The target was the Co2+/Mg2+ efflux protein ApaG from a Myxococcales bacterium.

Target sequence: MSRRQHGILVTARAQYIPEQSDPAQHRWFFAYRVRILNQGHFPAKVLRRHWVISNGRGEVEEIEGEGVIGATPWLPPTAAFEYTSFCPLPTPNGMMRGGLSLVRDDGQEFQVEIPAFELVSSEELLQ

Starting minibinder sequence: QEEEDEELRKIFMIGFLQQAKPMLKYIKENGEDETVKEARKVVEKAARAYELYENGHDNDEDVEKVFKELIKVILKNYDKLKPLFKKFLL

The predicted pose of the binder on its target:
């Protein structure tokens, strides 16, 4: 049984924002954008999110919360929801991964994964 | 390629401004000191800038200016605003 069999596709990408960072104060600022697409045949509602954020020193922070950016979007078939947020790190590199909890209109809850993506502060590492 | 990077950056900037309304809701429900009051003013400006953009009345220079102000106030007050960020925006 695969998480993609629920018909929900999640993609995420990040961008280092050097003008908002302060490496001398050990702060690296990253923006990230998440897209949630319902490729299935039934509507679903996003209920909760879970993030696991690691930095370059191996320190890990876990976050759970209701909704995404203060919303619980309702996604009929073919609909997408996109949002942007940011993640300051105390190191120049790190990683985010996570999951979403959704519910179908029949009340069945299910989980989908948010694929891991790297937070990279150098254009050389991105090239 | 530089044009593609600039367009992606604009998309990220607009997406941050879009988040201002959830932030205002949390601040209204939980913020009472002067540091949060200053952040609230900038977040309100960000929400208005997004509304103008959404309605086709935006000015790219104004969007970038407000985006920079928003990031600065969040980072200046990050320790105090971290619960808001983790709860609604991260």
């Amino acid at each position: 049984m695969s998480r993609r069999q629920h018909g929900i596709l999640v993609t995420a990408r990040a961008q280092y924002i050097p003008e908002q960072s302060d490496p001398a104060q050990h702060r690296w600022f990253f923006a990230y954008r998440v897209r949630i697409l319902n490729q299935g045949h039934f509507p679903a509602k996003v209920l909760r999110r879970h993030w696991v954020i690691s930095n370059g020193r191996g320190e890990v922070e876990e976050i759970e919360g209701e909704g995404v950016i203060g919303a619980t979007p309702w996604l009929p078939p073919t609909a997408a929801f996109e949002y942007t947020s940011f993640c300051p790190l105390p190191t120049p590199n790190g990683m985010m991964r996570g999951g979403l909890s959704l519910v179908r209109d029949d009340g069945q809850e299910f989980q989908v994964e948010i694929p891991a993506f790297e937070l990279v502060s150098s254009e050389e590492l991105l090239q | 390629q530089e044009e593609e990077d600039e367009e992606l950056r604009k998309i990220f900037m607009i997406g941050f401004l879009q988040q201002a309304k959830p932030m205002l809701k949390y601040i209204k429900e939980n913020g009472e000191d002067e540091t949060v009051k200053e952040a609230r003013k900038v977040v309100e400006k960000a929400a208005r800038a997004y509304e103008l953009y959404e309605n086709g009345h935006d000015n790219d220079e104004d969007v970038e200016k407000v985006f920079k102000e928003l990031i600065k106030v969040i980072l200046k007050n990050y320790d105090k605003l971290k619960p808001l960020f983790k709860k609604f925006l991260l």

Every structure and outcome described here reflects a computational prediction of the interface, and none was measured at the bench.

The first candidate carried the binder mutations Phe12His, Phe16Tyr and Leu90Met. In helix 1, Phe12 and Phe16 lay across the target's strands around Ala31 and Thr84, while the C-terminal Leu90 touched target Ile53, Ile63 and Cys87. Predicted binding was essentially unchanged, and the starting design remained the reference. His12 and Tyr16 covered less of the sheet and Met90 let go of target Ile53, which suggested that some of the original packing was dispensable.

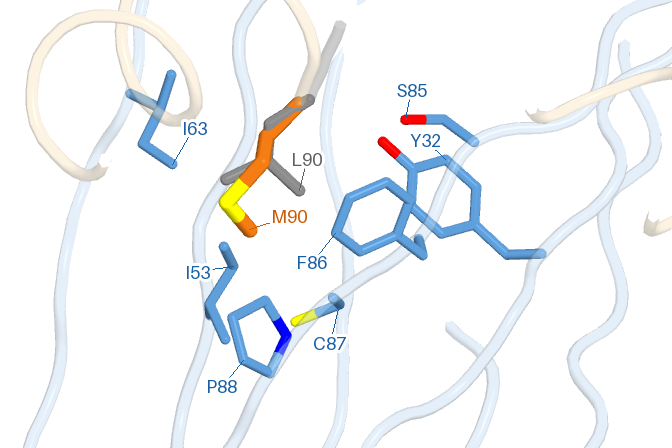
Leu90Met, with the old side chain in gray, the new one in orange and target residues, including Ile53, Ile63 and Cys87, in blue. Each close-up shows one of several predicted models, with close polar atoms joined by dashes; a bond that most other predictions lack is treated as absent in the text.

Next came Phe16Ile, Leu89Val and Leu90Ile. Phe16 had covered target Ala31 and Thr84 through Phe86, Leu89 at the end of helix 3 made a backbone hydrogen bond to target Ser85, and Leu90 occupied its hydrophobic patch. This candidate was predicted to bind better and became the reference. Ile16 had no persistent partner, Val89 kept the hydrogen bond, and Ile90 met target Ile63, Cys87 and Pro88, its backbone now bonding to target Arg49. Beta-branched side chains may have seated the tail better against the strands.

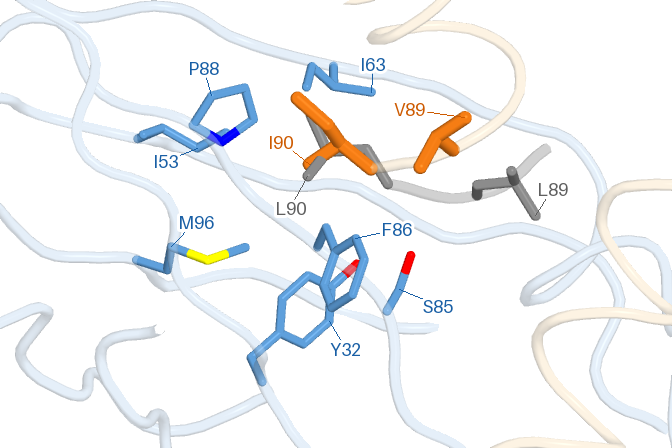
Leu90Ile and Leu89Val near target Ile53, Ile63, Ser85, Phe86 and Pro88.

Phe12Trp and Leu75Ile altered both contacting helices. Phe12 now rested on target Thr84, Ser85 and Phe86, and Leu75 in helix 3 on target Phe29. Predicted binding was weaker. Ile75 retained its partner, whereas Trp12 lost target Ser85, so the larger indole possibly fitted this stretch of sheet less well.

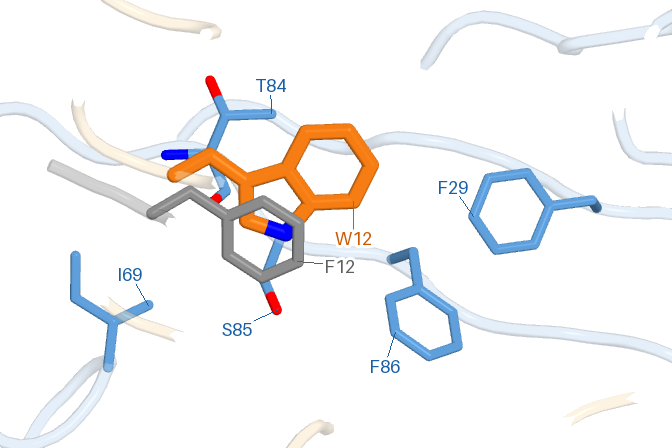
Phe12Trp beside target Thr84, Ser85 and Phe86.

Asp5Ser was paired with Phe88Leu. Asp5 in helix 1 formed a salt bridge with target Arg33, and Phe88 in helix 3 only grazed target Arg49. The pair was predicted to bind worse. Ser5 brushed target Gln15, and Leu88 sat loosely by target Arg49, Ile69 and Gly70. Losing the charge pair was the likeliest cost, one that new contacts further along helix 1 apparently did not repay.

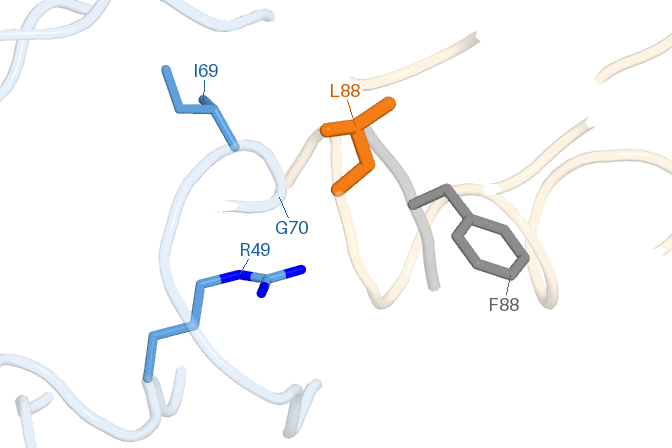
Phe88Leu with target Arg49, Ile69 and Gly70.

Another candidate combined Asp5Met, Phe12Ile and Lys87Leu, changing the partner of target Arg33, the ring on the sheet, and a helix 3 lysine whose backbone bonded to target Arg49. It had weaker predicted binding than the reference. Leu87 preserved the backbone bond, but Met5 found no lasting contact and Ile12 reached only target Thr84. The missing salt bridge and the thinner packing could both have contributed.

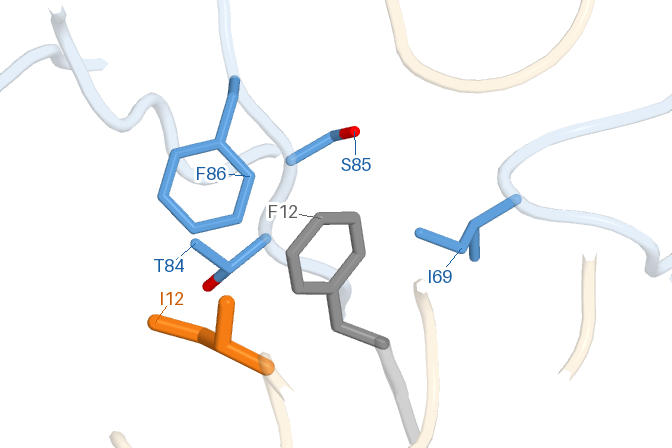
Phe12Ile alongside target Thr84, Ser85 and Phe86.

Ile16Ala and Ile90Thr replaced one isoleucine with no stable contact and another lodged against target Ile63, Cys87 and Pro88. The result was predicted to bind worse. Ala16 touched target Phe86, and Thr90 hydrogen-bonded to that residue's backbone, but of the former packing partners Thr90 kept only Ile63. A hydroxyl was probably poor compensation for lost hydrocarbon on so nonpolar a patch.

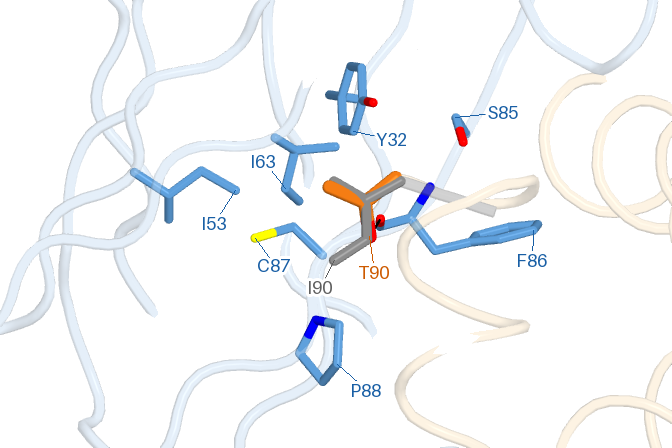
Ile90Thr among target Tyr32, Ile63, Phe86, Cys87 and Pro88.

Phe88Ile and Ile90Arg addressed the ring that skimmed target Arg49 and the same terminal isoleucine. Binding was predicted to be weaker. Ile88 gained packing and a backbone bond with target Ile69, while Arg90 lay along target Ile53, Ile63 and Cys87 and paired with Glu61. These gains did not explain the result, although Arg90 had lost target Pro88 and may have paid to bring a charge onto hydrophobic surface.

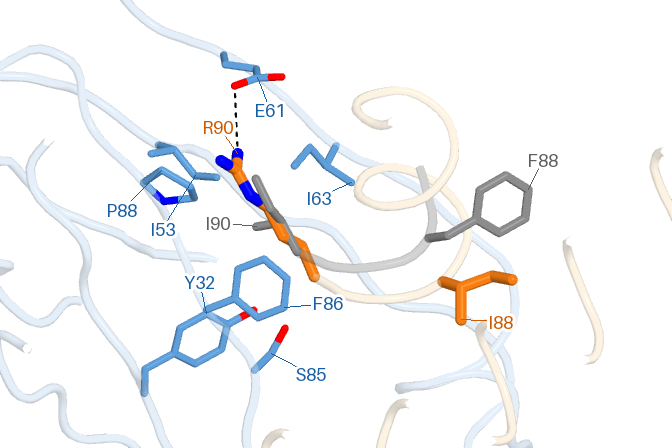
Ile90Arg and Phe88Ile, shown with target Ile53, Glu61, Ile63 and Pro88.

The following candidate carried Phe12Ala, Glu64Phe and Ile74Leu. Phe12 lay on target Thr84 through Phe86, while Glu64 and Ile74 in helix 3 had no regular partners on the target. Predicted binding was stronger, and all three mutations entered the reference. Ala12 still touched target Thr84 and Phe86, and Phe64 and Leu74 stayed off the interface. Binder Glu4 and Asp5 gained salt bridges to target Arg33 and Arg13, respectively, and binder Arg9 bonded to target Gln15. Removing the ring plausibly let helix 1 settle closer, though the helix 3 mutations may also have helped.

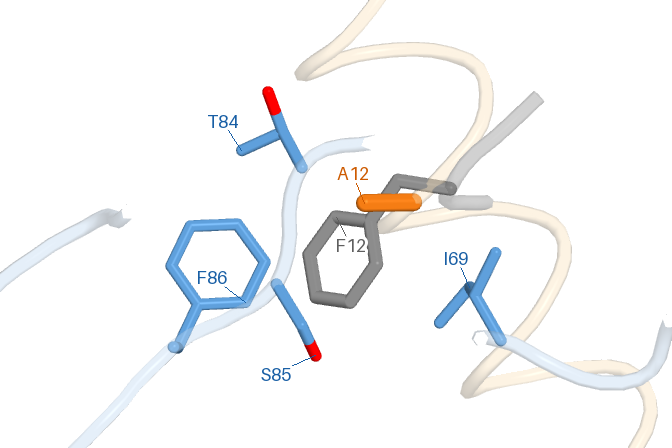
Phe12Ala facing target Thr84, Ser85 and Phe86.

Ile71Gln and Ile90Val changed a helix 3 contact with target Phe29 and the terminal side chain, which now spanned target Ile53, Ile63, Cys87 and Pro88. This candidate was predicted to bind worse. Gln71 kept target Phe29 and added Gln20, but Val90 packed against target Ile63 alone, and binder Asp5 lost its salt bridges. Valine seemed too short to fill the patch, although its effect was not isolated.

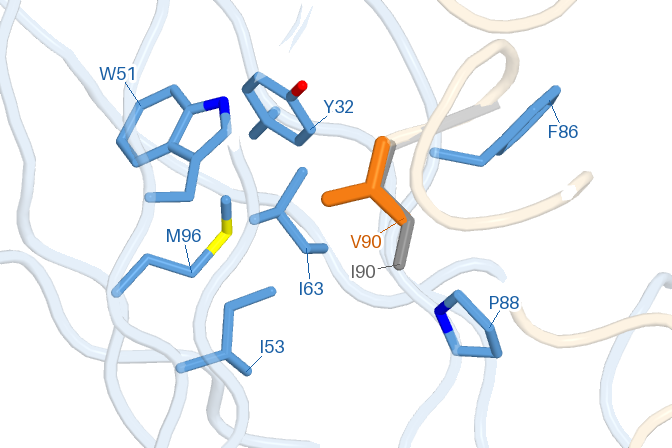
Ile90Val amid target Trp51, Ile53, Ile63 and Pro88.

Arg9Asn, Phe67Val and Val89Thr came together. Arg9 had hydrogen-bonded to target Gln15, and both Phe67 and Val89 in helix 3 leaned on target Phe86. Predicted binding was much weaker. Asn9 and Val67 disengaged, Thr89 kept only its backbone bond to target Ser85, and the binder shifted, breaking salt bridges from its Glu4 and Asp5. Stripping hydrophobic cover from target Phe86 probably accounted for part of the loss.

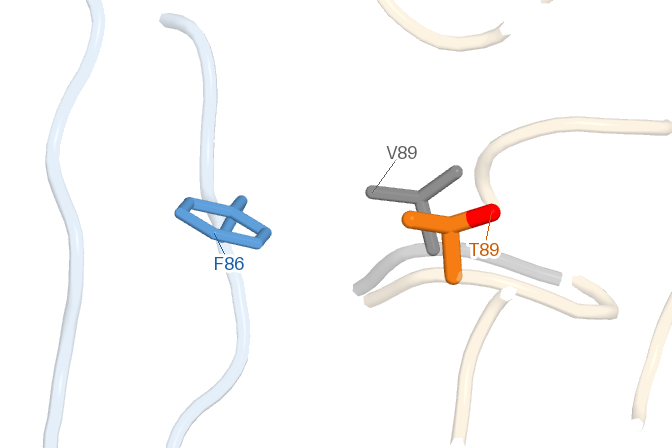
Val89Thr next to target Phe86.

Gln19Ser and Lys76Asp involved a helix 1 glutamine with no consistent contact and a helix 3 lysine just within reach of target Arg27. The candidate was predicted to bind better and took over as the reference. Ser19 remained unengaged, while Asp76 formed a salt bridge with that arginine, and binder Phe67 spread onto target Gln20 and Phe29. Turning like charges into a complementary pair was the most natural explanation.

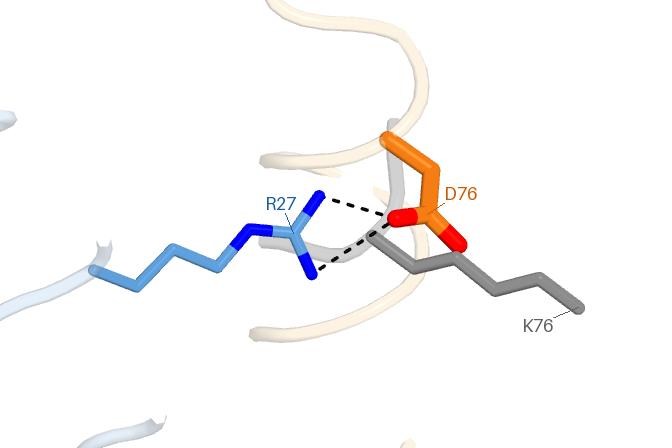
Lys76Asp opposite target Arg27.

Phe67Pro, Lys86Met and Ile90Leu followed. Phe67 contacted target Gln20, Phe29 and Phe86, Lys86 in helix 3 paired with target Glu61, and Ile90 touched target Ile53, Ile63 and Pro88. The combination was predicted to bind far worse. Pro67 merely grazed target Gln20, Met86 gave up the salt bridge, and Leu90 traded target Pro88 for Cys87. The salt bridges from binder Glu4 and Asp5 also disappeared. Proline was the leading suspect, since it removed a broad aromatic contact and could distort helix 3.

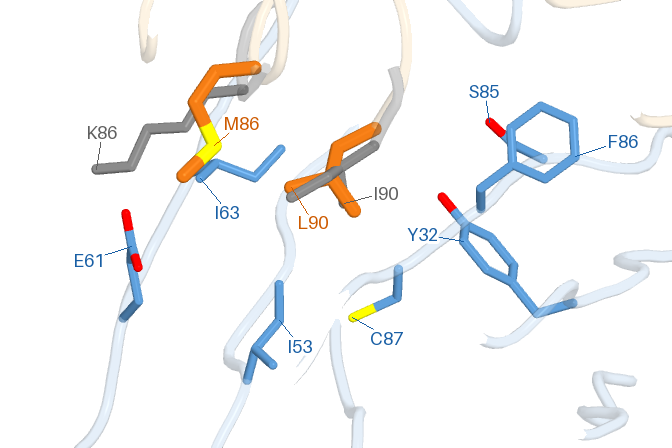
Ile90Leu and Lys86Met by target Ile53, Glu61, Ile63 and Cys87.

In the candidate with Asp5Glu, Ile14Ala and Tyr50Phe, only Asp5 had been steadily at the interface, bridging target Arg13 and Arg33. Ile14 belonged to helix 1 and Tyr50 to helix 2. Predicted binding weakened. The binder moved, Glu5 only brushed target Gln15, and binder Glu4 and Leu8 parted from target Arg33. The longer acid may have had unsuitable geometry, or the other mutations may have disturbed the helical bundle.

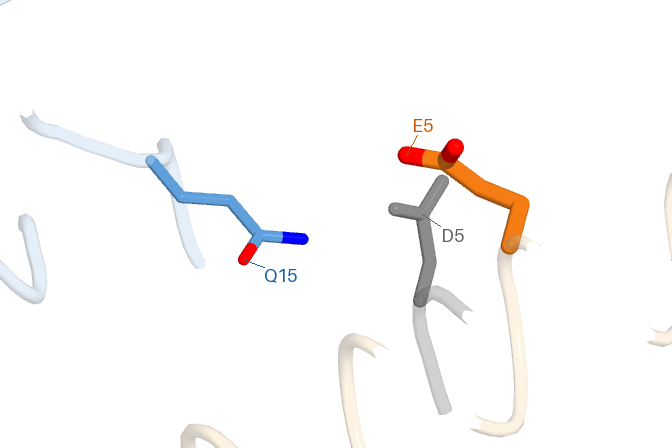
Asp5Glu near target Gln15, with the old binder superimposed on the new pose.

Tyr78Trp and Lys86His both lay in helix 3 near target Glu61, which Tyr78 touched lightly and Lys86 held in a salt bridge. Stronger predicted binding made this candidate the reference. Trp78 remained a glancing contact, while His86 hydrogen-bonded to the glutamate and preserved the contacts with target Arg49 and Ile63. Binder Lys82 still supplied a countercharge, perhaps making Lys86 expendable, but the contacts offered no clear reason for the gain.

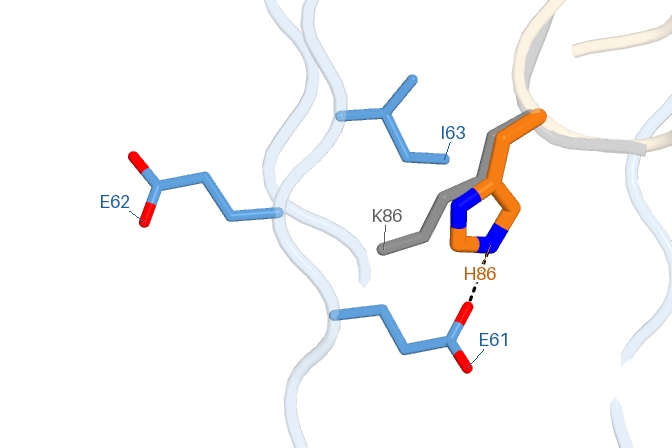
Lys86His beside target Glu61, Glu62 and Ile63.

Val43Leu, Lys68Gly and Phe88Leu were then combined. Val43 in helix 2 lay outside the interface, Lys68 in helix 3 hydrogen-bonded to the backbone of target Glu19, and Phe88 skimmed target Ile69. Predicted binding was far weaker. Leu43 stayed clear of the target, Gly68 scarcely reached target Gln20, and Leu88 met target Gly70. The binder slid out of its salt bridges with target Arg13 and Arg33, possibly because glycine removed an anchor and loosened the helix.

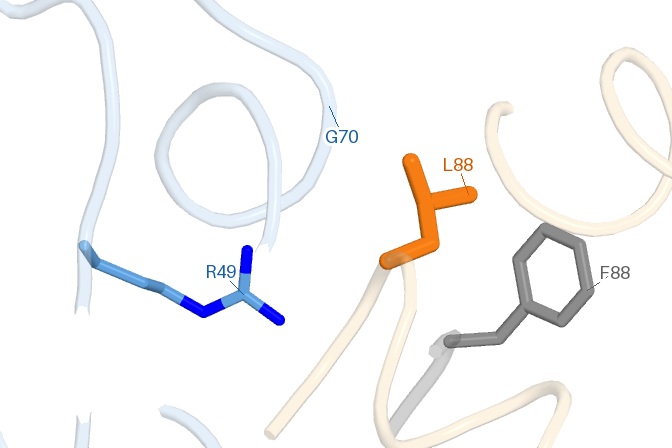
Phe88Leu near target Arg49 and Gly70.

His57Glu, in a binder loop with no stable target contact, was also tried with Lys68Gly and Phe88Leu, again replacing the partners of target Glu19 and Ile69. This candidate was predicted to bind much worse. Glu57 found no partner, Gly68 and Leu88 made only faint contacts, and the pose shifted with loss of the same salt bridges. The repetition implicated the shared mutations. Glycine was chemically the likelier cause, but Phe88Leu had also accompanied an earlier loss.

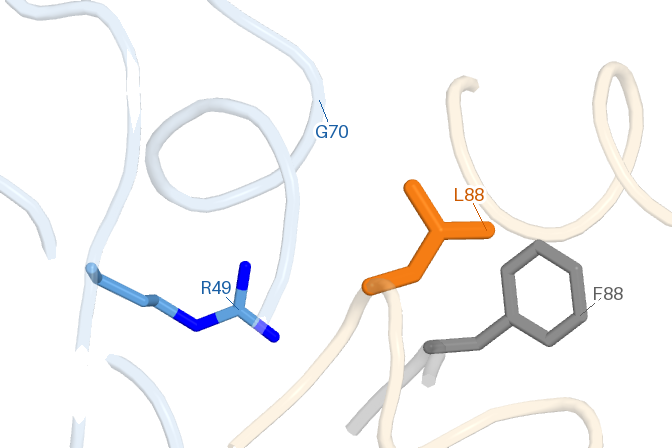
Phe88Leu, drawn with target Arg49 and Gly70.

The best design overall was the reference established by Tyr78Trp and Lys86His, which also carried Phe12Ala, Phe16Ile, Gln19Ser, Glu64Phe, Ile74Leu, Lys76Asp, Leu89Val and Leu90Ile. It was predicted to bind far better than the starting design, with a confidently modelled interface.

Final sequence: QEEEDEELRKIAMIGILQSAKPMLKYIKENGEDETVKEARKVVEKAARAYELYENGHDNDEDVFKVFKELIKVLLDNWDKLKPLFHKFVI

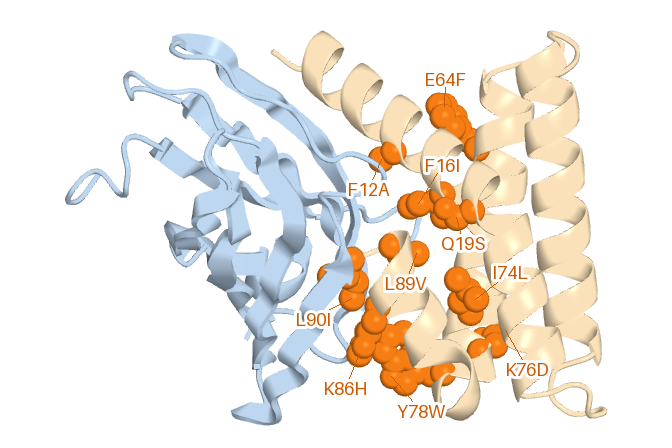
The whole final complex, with the target in pale blue, the binder in pale orange and side chains that differ from the start as orange spheres.

Because mutations always came in groups, the preferences at single positions remained inferences. The predictions favored a hydrophobic center, with binder Phe67, Ile71 and Val89 covering target Phe29 and Phe86, assisted by binder Met13, Ile16 and a small Ala12. At binder position 90 they favored isoleucine, which reached target Ile53 and Ile63 and was the only residue tried there that also packed against Pro88. The tail's backbone supplied hydrogen bonds to target Arg49 and Ser85.

Around that center, the predictions favored acids facing arginines: binder Glu4 and Asp5 toward target Arg33 and Arg13, and binder Asp76 toward target Arg27. Binder Arg9 and Lys68 provided donors for target Gln15 and the Glu19 backbone, and binder Lys82 and His86 engaged target Glu61. Weaker predicted binding accompanied any replacement of Asp5, Phe88 or Ile90, and tryptophan or isoleucine at position 12. The changes most worth avoiding were those found in the largest predicted losses, chiefly removing the ring at position 67 and putting proline or glycine into helix 3.